Designing a minibinder against a Chloroflexota MarR protein

An arginine stands at one end of a helical stretch of our target, offering a binder both a positive charge and a long, partly greasy side chain. The target is the regulatory protein MarR from Chloroflexota, possibly just one domain of it, and the binder has 79 residues.

Target sequence: MSIQPDISSADVMPAEPEFEAYTLLRQVNLMMDTYNRYDLRREDLTVPQFMILNYATPEGIPLSTISSRMLCDNSNLTGIVERLASKGFVERRPDPQDRRVSLISLTPAGAEKLRRIKPRHHAGVSRRMRTLAPQEVAQLRTLLQTLFDGLLDQPTTEPSDDH

Starting binder: MSLKKVKKINKKVKKDIKKLKKKKKLKRDDKMFIYQLLEQLYASEDFLNKNYDVKSDEYKEVMSVINDLMDQLYDLLFG

Folding the sequences together gives this model.
């Protein structure tokens, strides 16, 4: 939940279903994100580090490809990669075909780390989602997919009065 | 967001943690407050990662404080 203007005054406003649903979605996402960060921290990993481990391959993948998938600048990603490399989980090397391209390779230690923690992470997420009954999870998935598709098809802004 | 605002957030979060640690038992509202404090630290972390070199003294100094505060909040919430 982001910091919003304080509406802790005594004013009571009827909750609109759309806004209430949006507020709960933000709160649930924050709580799930916190659990995920906590679980990974016990493995001595941040969320971005775990994402890089999932993208990296033993053969090597361009840093720019990871940057695109993570929606972050190469400069920010370089620092995260350097920390993973200092742990022995990845290596950064020039592409032999084009030395201007930086490749990120998953080391055997990195692959083993990912193999061990990925199922535990998935199981943790699944366990928390089982707060809902199986039928409720299926319904939620469908509703979230509908919302996702609708938002993806929207123009760059909400319908506007471009005068 | 600025580095000055990040440092101000860190100071505020430190004070809030001291208040939370004085409580014998954390209520539901206290736990939701901890999630909100963590959200502020996540935003501060994102700002630093986007705007500062991870090798710089400024990044290292401020990020070290953020990480310590996160550890304390995680301990309160899950410990």
């Amino acid at each position: 939940m982001s910091i919003q203007p304080d509406i802790s005054s005594a004013d009571v406003m009827p909750a609109e279903p759309e806004f209430e649903a949006y507020t709960l979605l933000r709160q649930v996402n924050l709580m799930m994100d916190t659990y995920n960060r906590y679980d990974l921290r016990r493995e001595d990993l941040t969320v971005p580090q775990f994402m890089i481990l999932n993208y990296a391959t033993p053969e090597g993948i361009p840093l720019s490809t990871i940057s695109s998938r993570m929606l972050c600048d190469n400069s920010n990603l370089t620092g995260i990669v350097e920390r993973l490399a200092s742990k022995g989980f990845v290596e950064r090397r020039p592409d032999p075909q084009d030395r201007r391209v930086s490749l990120i390779s998953l080391t055997p230690a990195g692959a083993e780390k990912l193999r061990r923690i990925k199922p535990r992470h998935h199981a943790g997420v699944s366990r928390r989602m089982r707060t809902l009954a199986p039928q409720e999870v299926a319904q939620l998935r469908t509703l979230l997919q509908t919302l996702f598709d609708g938002l993806l098809d929207q123009p760059t802004t909400e319908p506007s009065d471009d005068h | 967001m600025s580095l000055k605002k990040v440092k101000k957030i860190n100071k505020k979060v430190k004070k809030d943690i001291k208040k939370l640690k004085k409580k014998k038992k954390l209520k539901r509202d206290d736990k939701m407050f901890i999630y909100q404090l963590l959200e502020q630290l996540y935003a501060s972390e994102d700002f630093l990662n986007k705007n500062y070199d991870v090798k710089s003294d400024e990044y290292k100094e401020v990020m070290s404080v953020i990480n310590d505060l996160m550890d304390q909040l995680y301990d309160l919430l899950f410990g």

That arginine is the target's R41, and its stretch also holds L30, M31, T34, Y35, R37 and Y38. The starting binder meets it with its second and third helices. All structures and binding effects here are model predictions, and experiments might disagree. Every mutation is in the binder, and each variant is built on the current lead and compared with it.

1. We begin with F78K, replacing a third-helix ring that rests against the target's T34, Y35 and Y38. Predicted affinity decreases, and no reliable pose emerges. A charged lysine is probably a poor substitute on this largely aromatic patch.

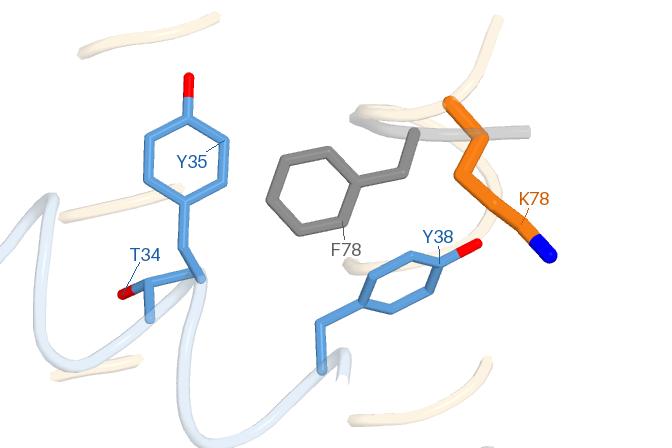
F78K, laid onto the earlier design's pose, with the old side chain gray, the new one orange and the target's T34, Y35 and Y38 blue. Each close-up shows one of several predicted models, with close polar atoms joined by dashes; only those that persist from model to model count as bonds in the text.

2. Q36F changes a second-helix glutamine that only grazes the target's L30. The variant is predicted to bind worse. Its pose is uncertain, so we cannot say what the new ring does.

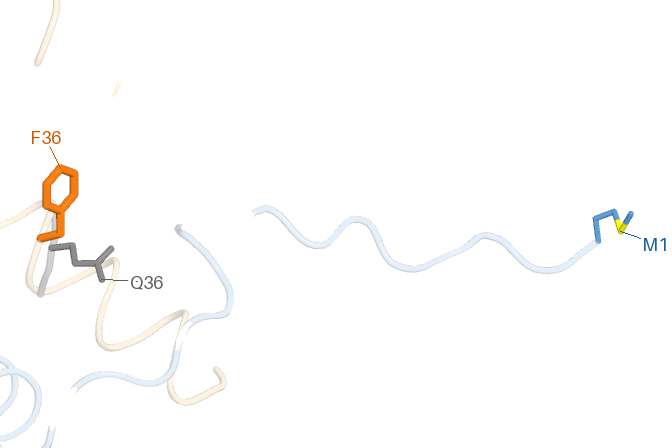
Q36F with the target's M1.

3. Next door, Y35L replaces the binder tyrosine that lies across the target's L30, M31 and T34. Predicted binding is far weaker, with no trustworthy pose. Leucine is hydrophobic too, but it may lack the reach and flat face to cover that surface.

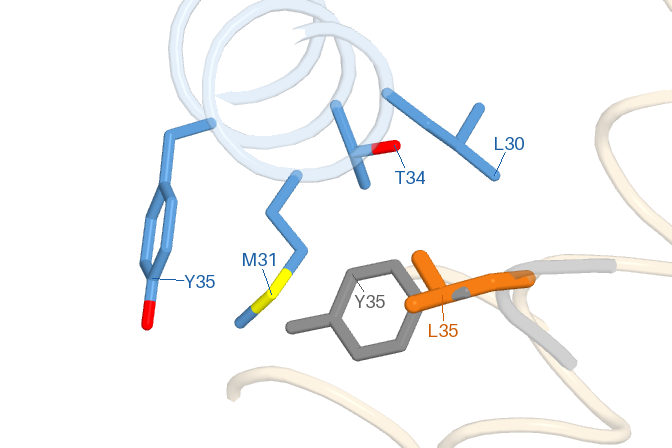
Y35L with the target's L30, M31, T34 and Y35.

4. Q40V alters a second-helix residue with no lasting target contact. Predicted affinity decreases. Valine makes no lasting contact either, so the interface offers no explanation, though its branched side chain may suit the helix less well.

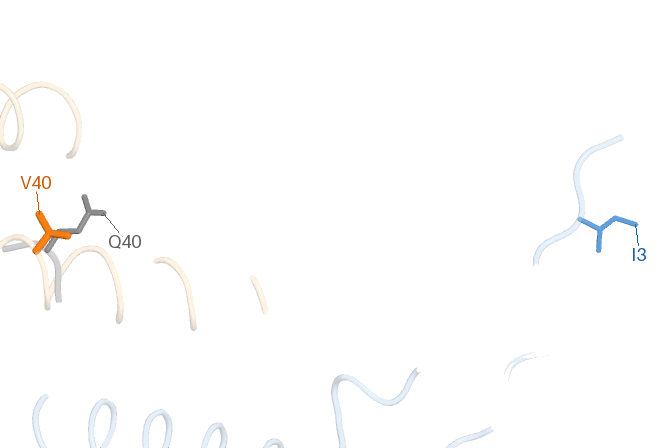
Q40V with the target's I3.

5. In Y42R, the outgoing second-helix tyrosine hydrogen-bonds to the target's T34 and leans on its R37. Predicted binding is about the same, and the starting design stays. The arginine still lies against that R37, bringing like charges together. The binder's E45 loses its salt bridge there, and its Y35 leaves the target's L30. These contacts don't explain why the change is tolerated.

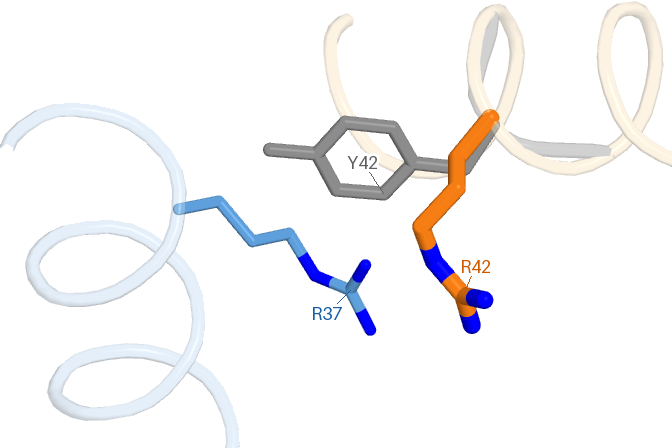
Y42R with the target's R37, the old binder laid onto the new pose.

6. On the third helix, D71N neutralizes an aspartate that forms a salt bridge with the target's R41. This variant is predicted to bind better and becomes the current lead. Asparagine only brushes R41, and the binder's N67 loses a backbone hydrogen bond to it, while the binder's Y74 gains contact with the target's T34. Perhaps giving up the salt bridge lets the helix settle more favorably.

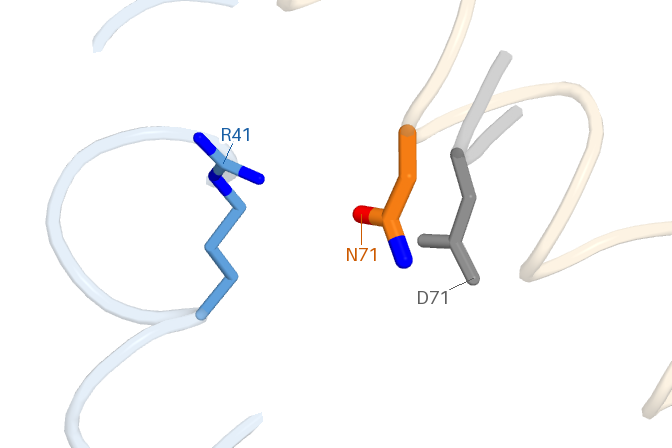
D71N with the target's R41.

7. R28W swaps a second-helix arginine that has no persistent target contact. Predicted affinity decreases sharply, and the pose becomes unreliable. No lost contact of the arginine accounts for this, although a bulky ring might disturb how the binder folds or docks.

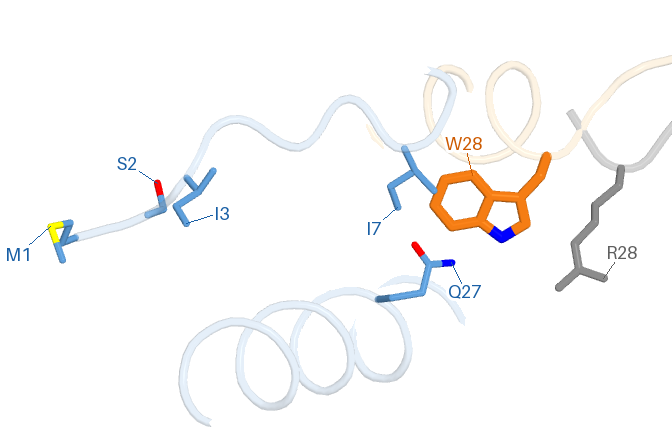
R28W with the target's M1, S2, I3, I7 and Q27.

8. V54W changes a loop valine that makes no regular contact with the target. Predicted binding is stronger, and we carry the mutation forward. Tryptophan hydrogen-bonds to the target's E82 and lies along its R83, while the binder's N71 gains a hydrogen bond to the target's R41. The indole probably helps by reaching another helix, offering an NH to the carboxylate and a flat face to the arginine.

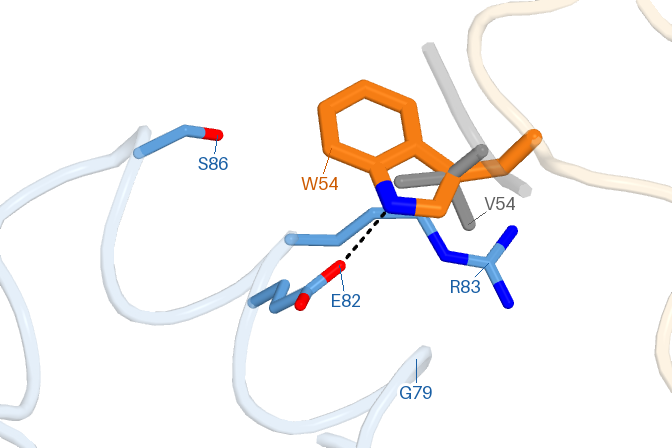
V54W with the target's G79, E82, R83 and S86.

9. Now we take E39W and Y74G together. The binder's E39 touches the target's L30, and its Y74 touches the target's T34, Y38 and R41. The pair is predicted to bind worse, and the pose shifts. Tryptophan keeps the L30 contact and hydrogen-bonds to T34, but glycine hardly reaches Y38. The binder's L38 and D75 gain contacts, while its Y35 and Y42 lose some. Removing a ring and putting glycine in a helix could be costly, but we cannot separate the two mutations.

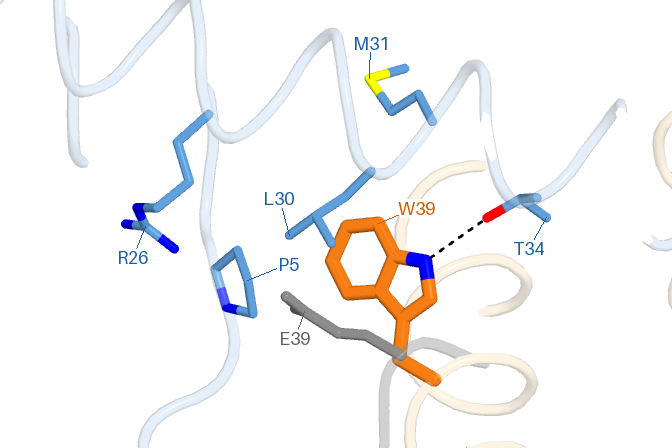
E39W with the target's P5, R26, L30, M31 and T34.

10. N67E replaces a third-helix asparagine that rests on the target's R41. Predicted affinity is essentially unchanged, so the current lead stands. Glutamate forms no lasting contact, which suggests that an acid near an arginine need not pair with it.

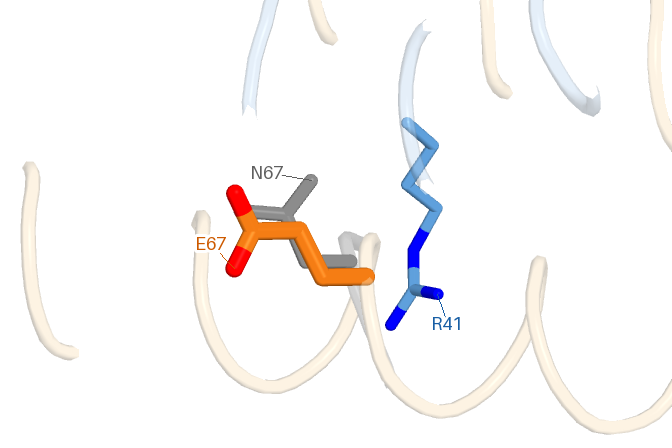
N67E with the target's R41.

11. D29S changes a second-helix aspartate that does not engage the target. The variant is predicted to bind about as well and is not kept. Serine doesn't engage it either, consistent with a position outside the interface.

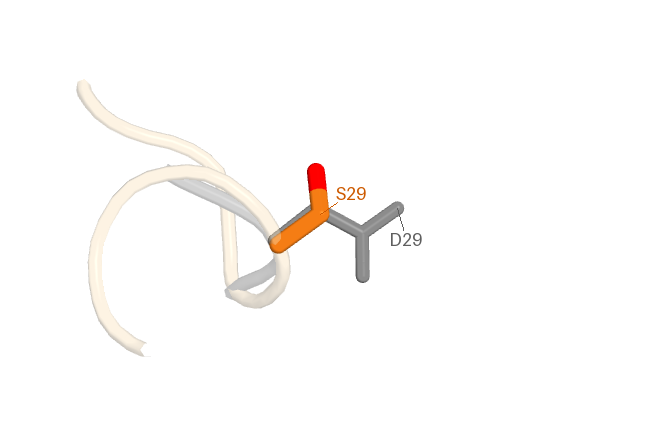
D29S, with no target residue close enough to be drawn.

12. N67E returns, now with M70E. The asparagine rests on the target's R41, and the third-helix methionine just skims it. Predicted affinity increases, and both mutations enter the current lead. The binder's E70 forms a salt bridge with R41, while its E67 lies against that arginine and makes a backbone hydrogen bond to it. The binder's Y74 lets go of R41, and its Y35 leaves the target's L30. Since N67E alone made little difference, the new salt bridge is a likely contributor, though it may need both mutations.

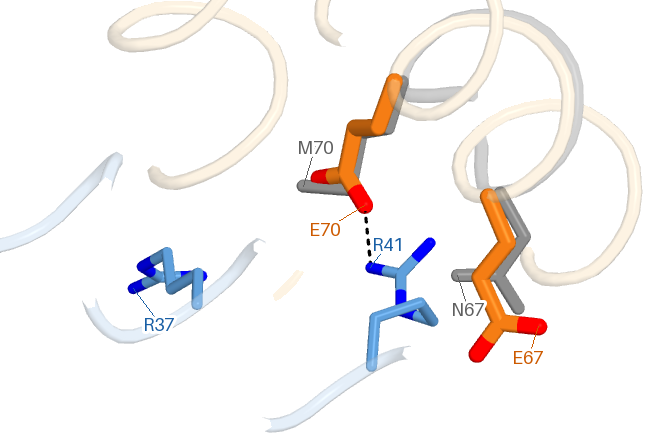
N67E and M70E with the target's R37 and R41.

13. K50L comes paired with F78Y. The second-helix lysine has no stable target contact, and the phenylalanine sits on the target's T34, Y35 and Y38. Predicted binding is much weaker. Tyrosine keeps those contacts and adds a hydrogen bond to the backbone of the target's Y35, while leucine grazes the target's N76. The contacts don't explain the loss, and either mutation could be responsible.

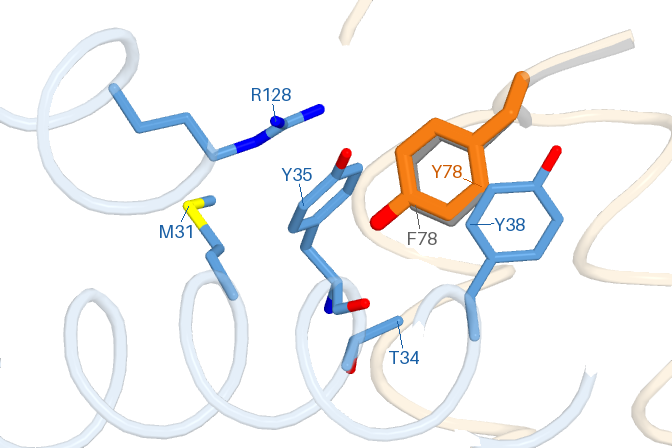
F78Y with the target's M31, T34, Y35, Y38 and R128.

14. Q36L and E45F both fall on the second helix. The glutamine now has no persistent contact, while the glutamate forms a salt bridge with the target's R37. This variant is predicted to bind far worse. Leucine and phenylalanine only brush the target's L30 and T46, respectively. The binder's Y42 also loses its hydrogen bond to the target's T34, and its E67 no longer lies against the target's R41. Trading several contacts for glancing ones may explain it, but neither mutation is isolated.

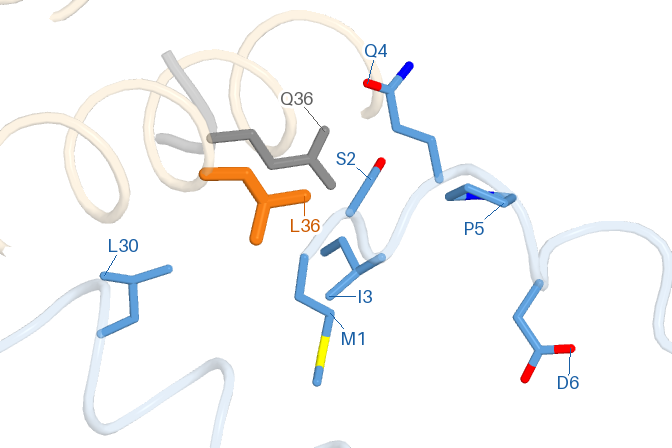
Q36L with the target's M1, S2, I3, Q4, P5, D6 and L30.

15. Y59A trims a third-helix tyrosine that hydrogen-bonds to the target's R83. Predicted affinity decreases. Alanine makes no lasting contact, and the binder's E67 loses its backbone hydrogen bond to the target's R41. The tyrosine probably helps hold this side of the interface in place.

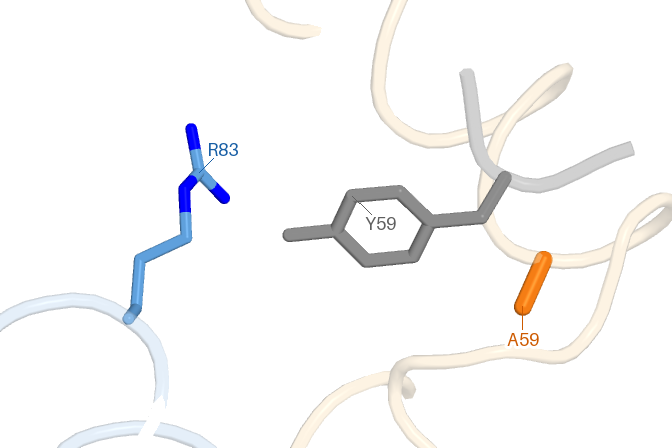
Y59A with the target's R83.

16. K8E reverses a charge on the first helix, where the lysine makes no regular target contact. Predicted binding hardly moves, and the current lead stays. Glutamate is just as uninvolved, presumably too distant to matter.

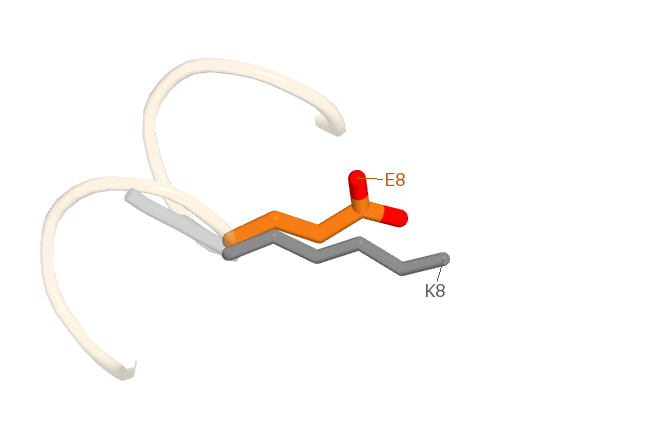
K8E, with no target residue near enough to be drawn.

The best design is variant 12, carrying V54W, N67E, M70E and D71N. It is predicted to bind far better than the start, with a confidently modelled interface.

Final binder: MSLKKVKKINKKVKKDIKKLKKKKKLKRDDKMFIYQLLEQLYASEDFLNKNYDWKSDEYKEVMSVIEDLENQLYDLLFG

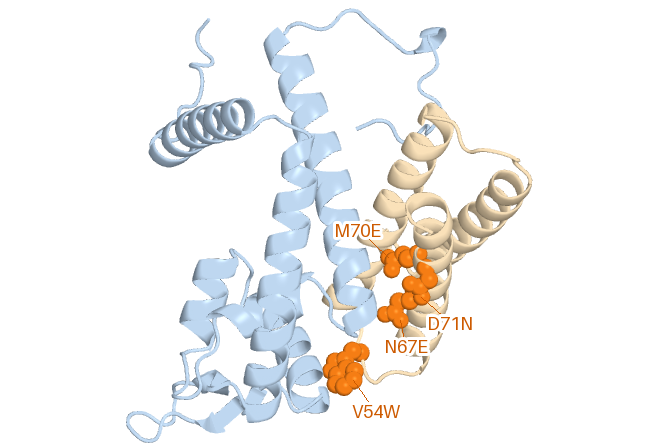
The whole final complex, with the target pale blue, the binder pale orange and side chains that differ from the start as orange spheres.

So what does this target want? The predictions favor aromatic rings at binder positions 35 and 78, covering the target's M31, T34, Y35 and Y38, with the binder's Y74 alongside. Near the target's E82 and R83, they favor rings that can hydrogen-bond, the binder's W54 and Y59. Around the target's R41, they favor glutamates at binder positions 67 and 70 together, with a neutral amide at 71. The binder's E39 and E45 pair with the target's R26 and R37, though neither is tested alone, and its Y42 tolerates arginine.

The predictions argue against leucine at binder position 35, lysine at 78 and alanine at 59. They also discourage adding hydrophobic residues just anywhere: tryptophan at 28, phenylalanine at 36 and valine at 40 all weaken predicted binding.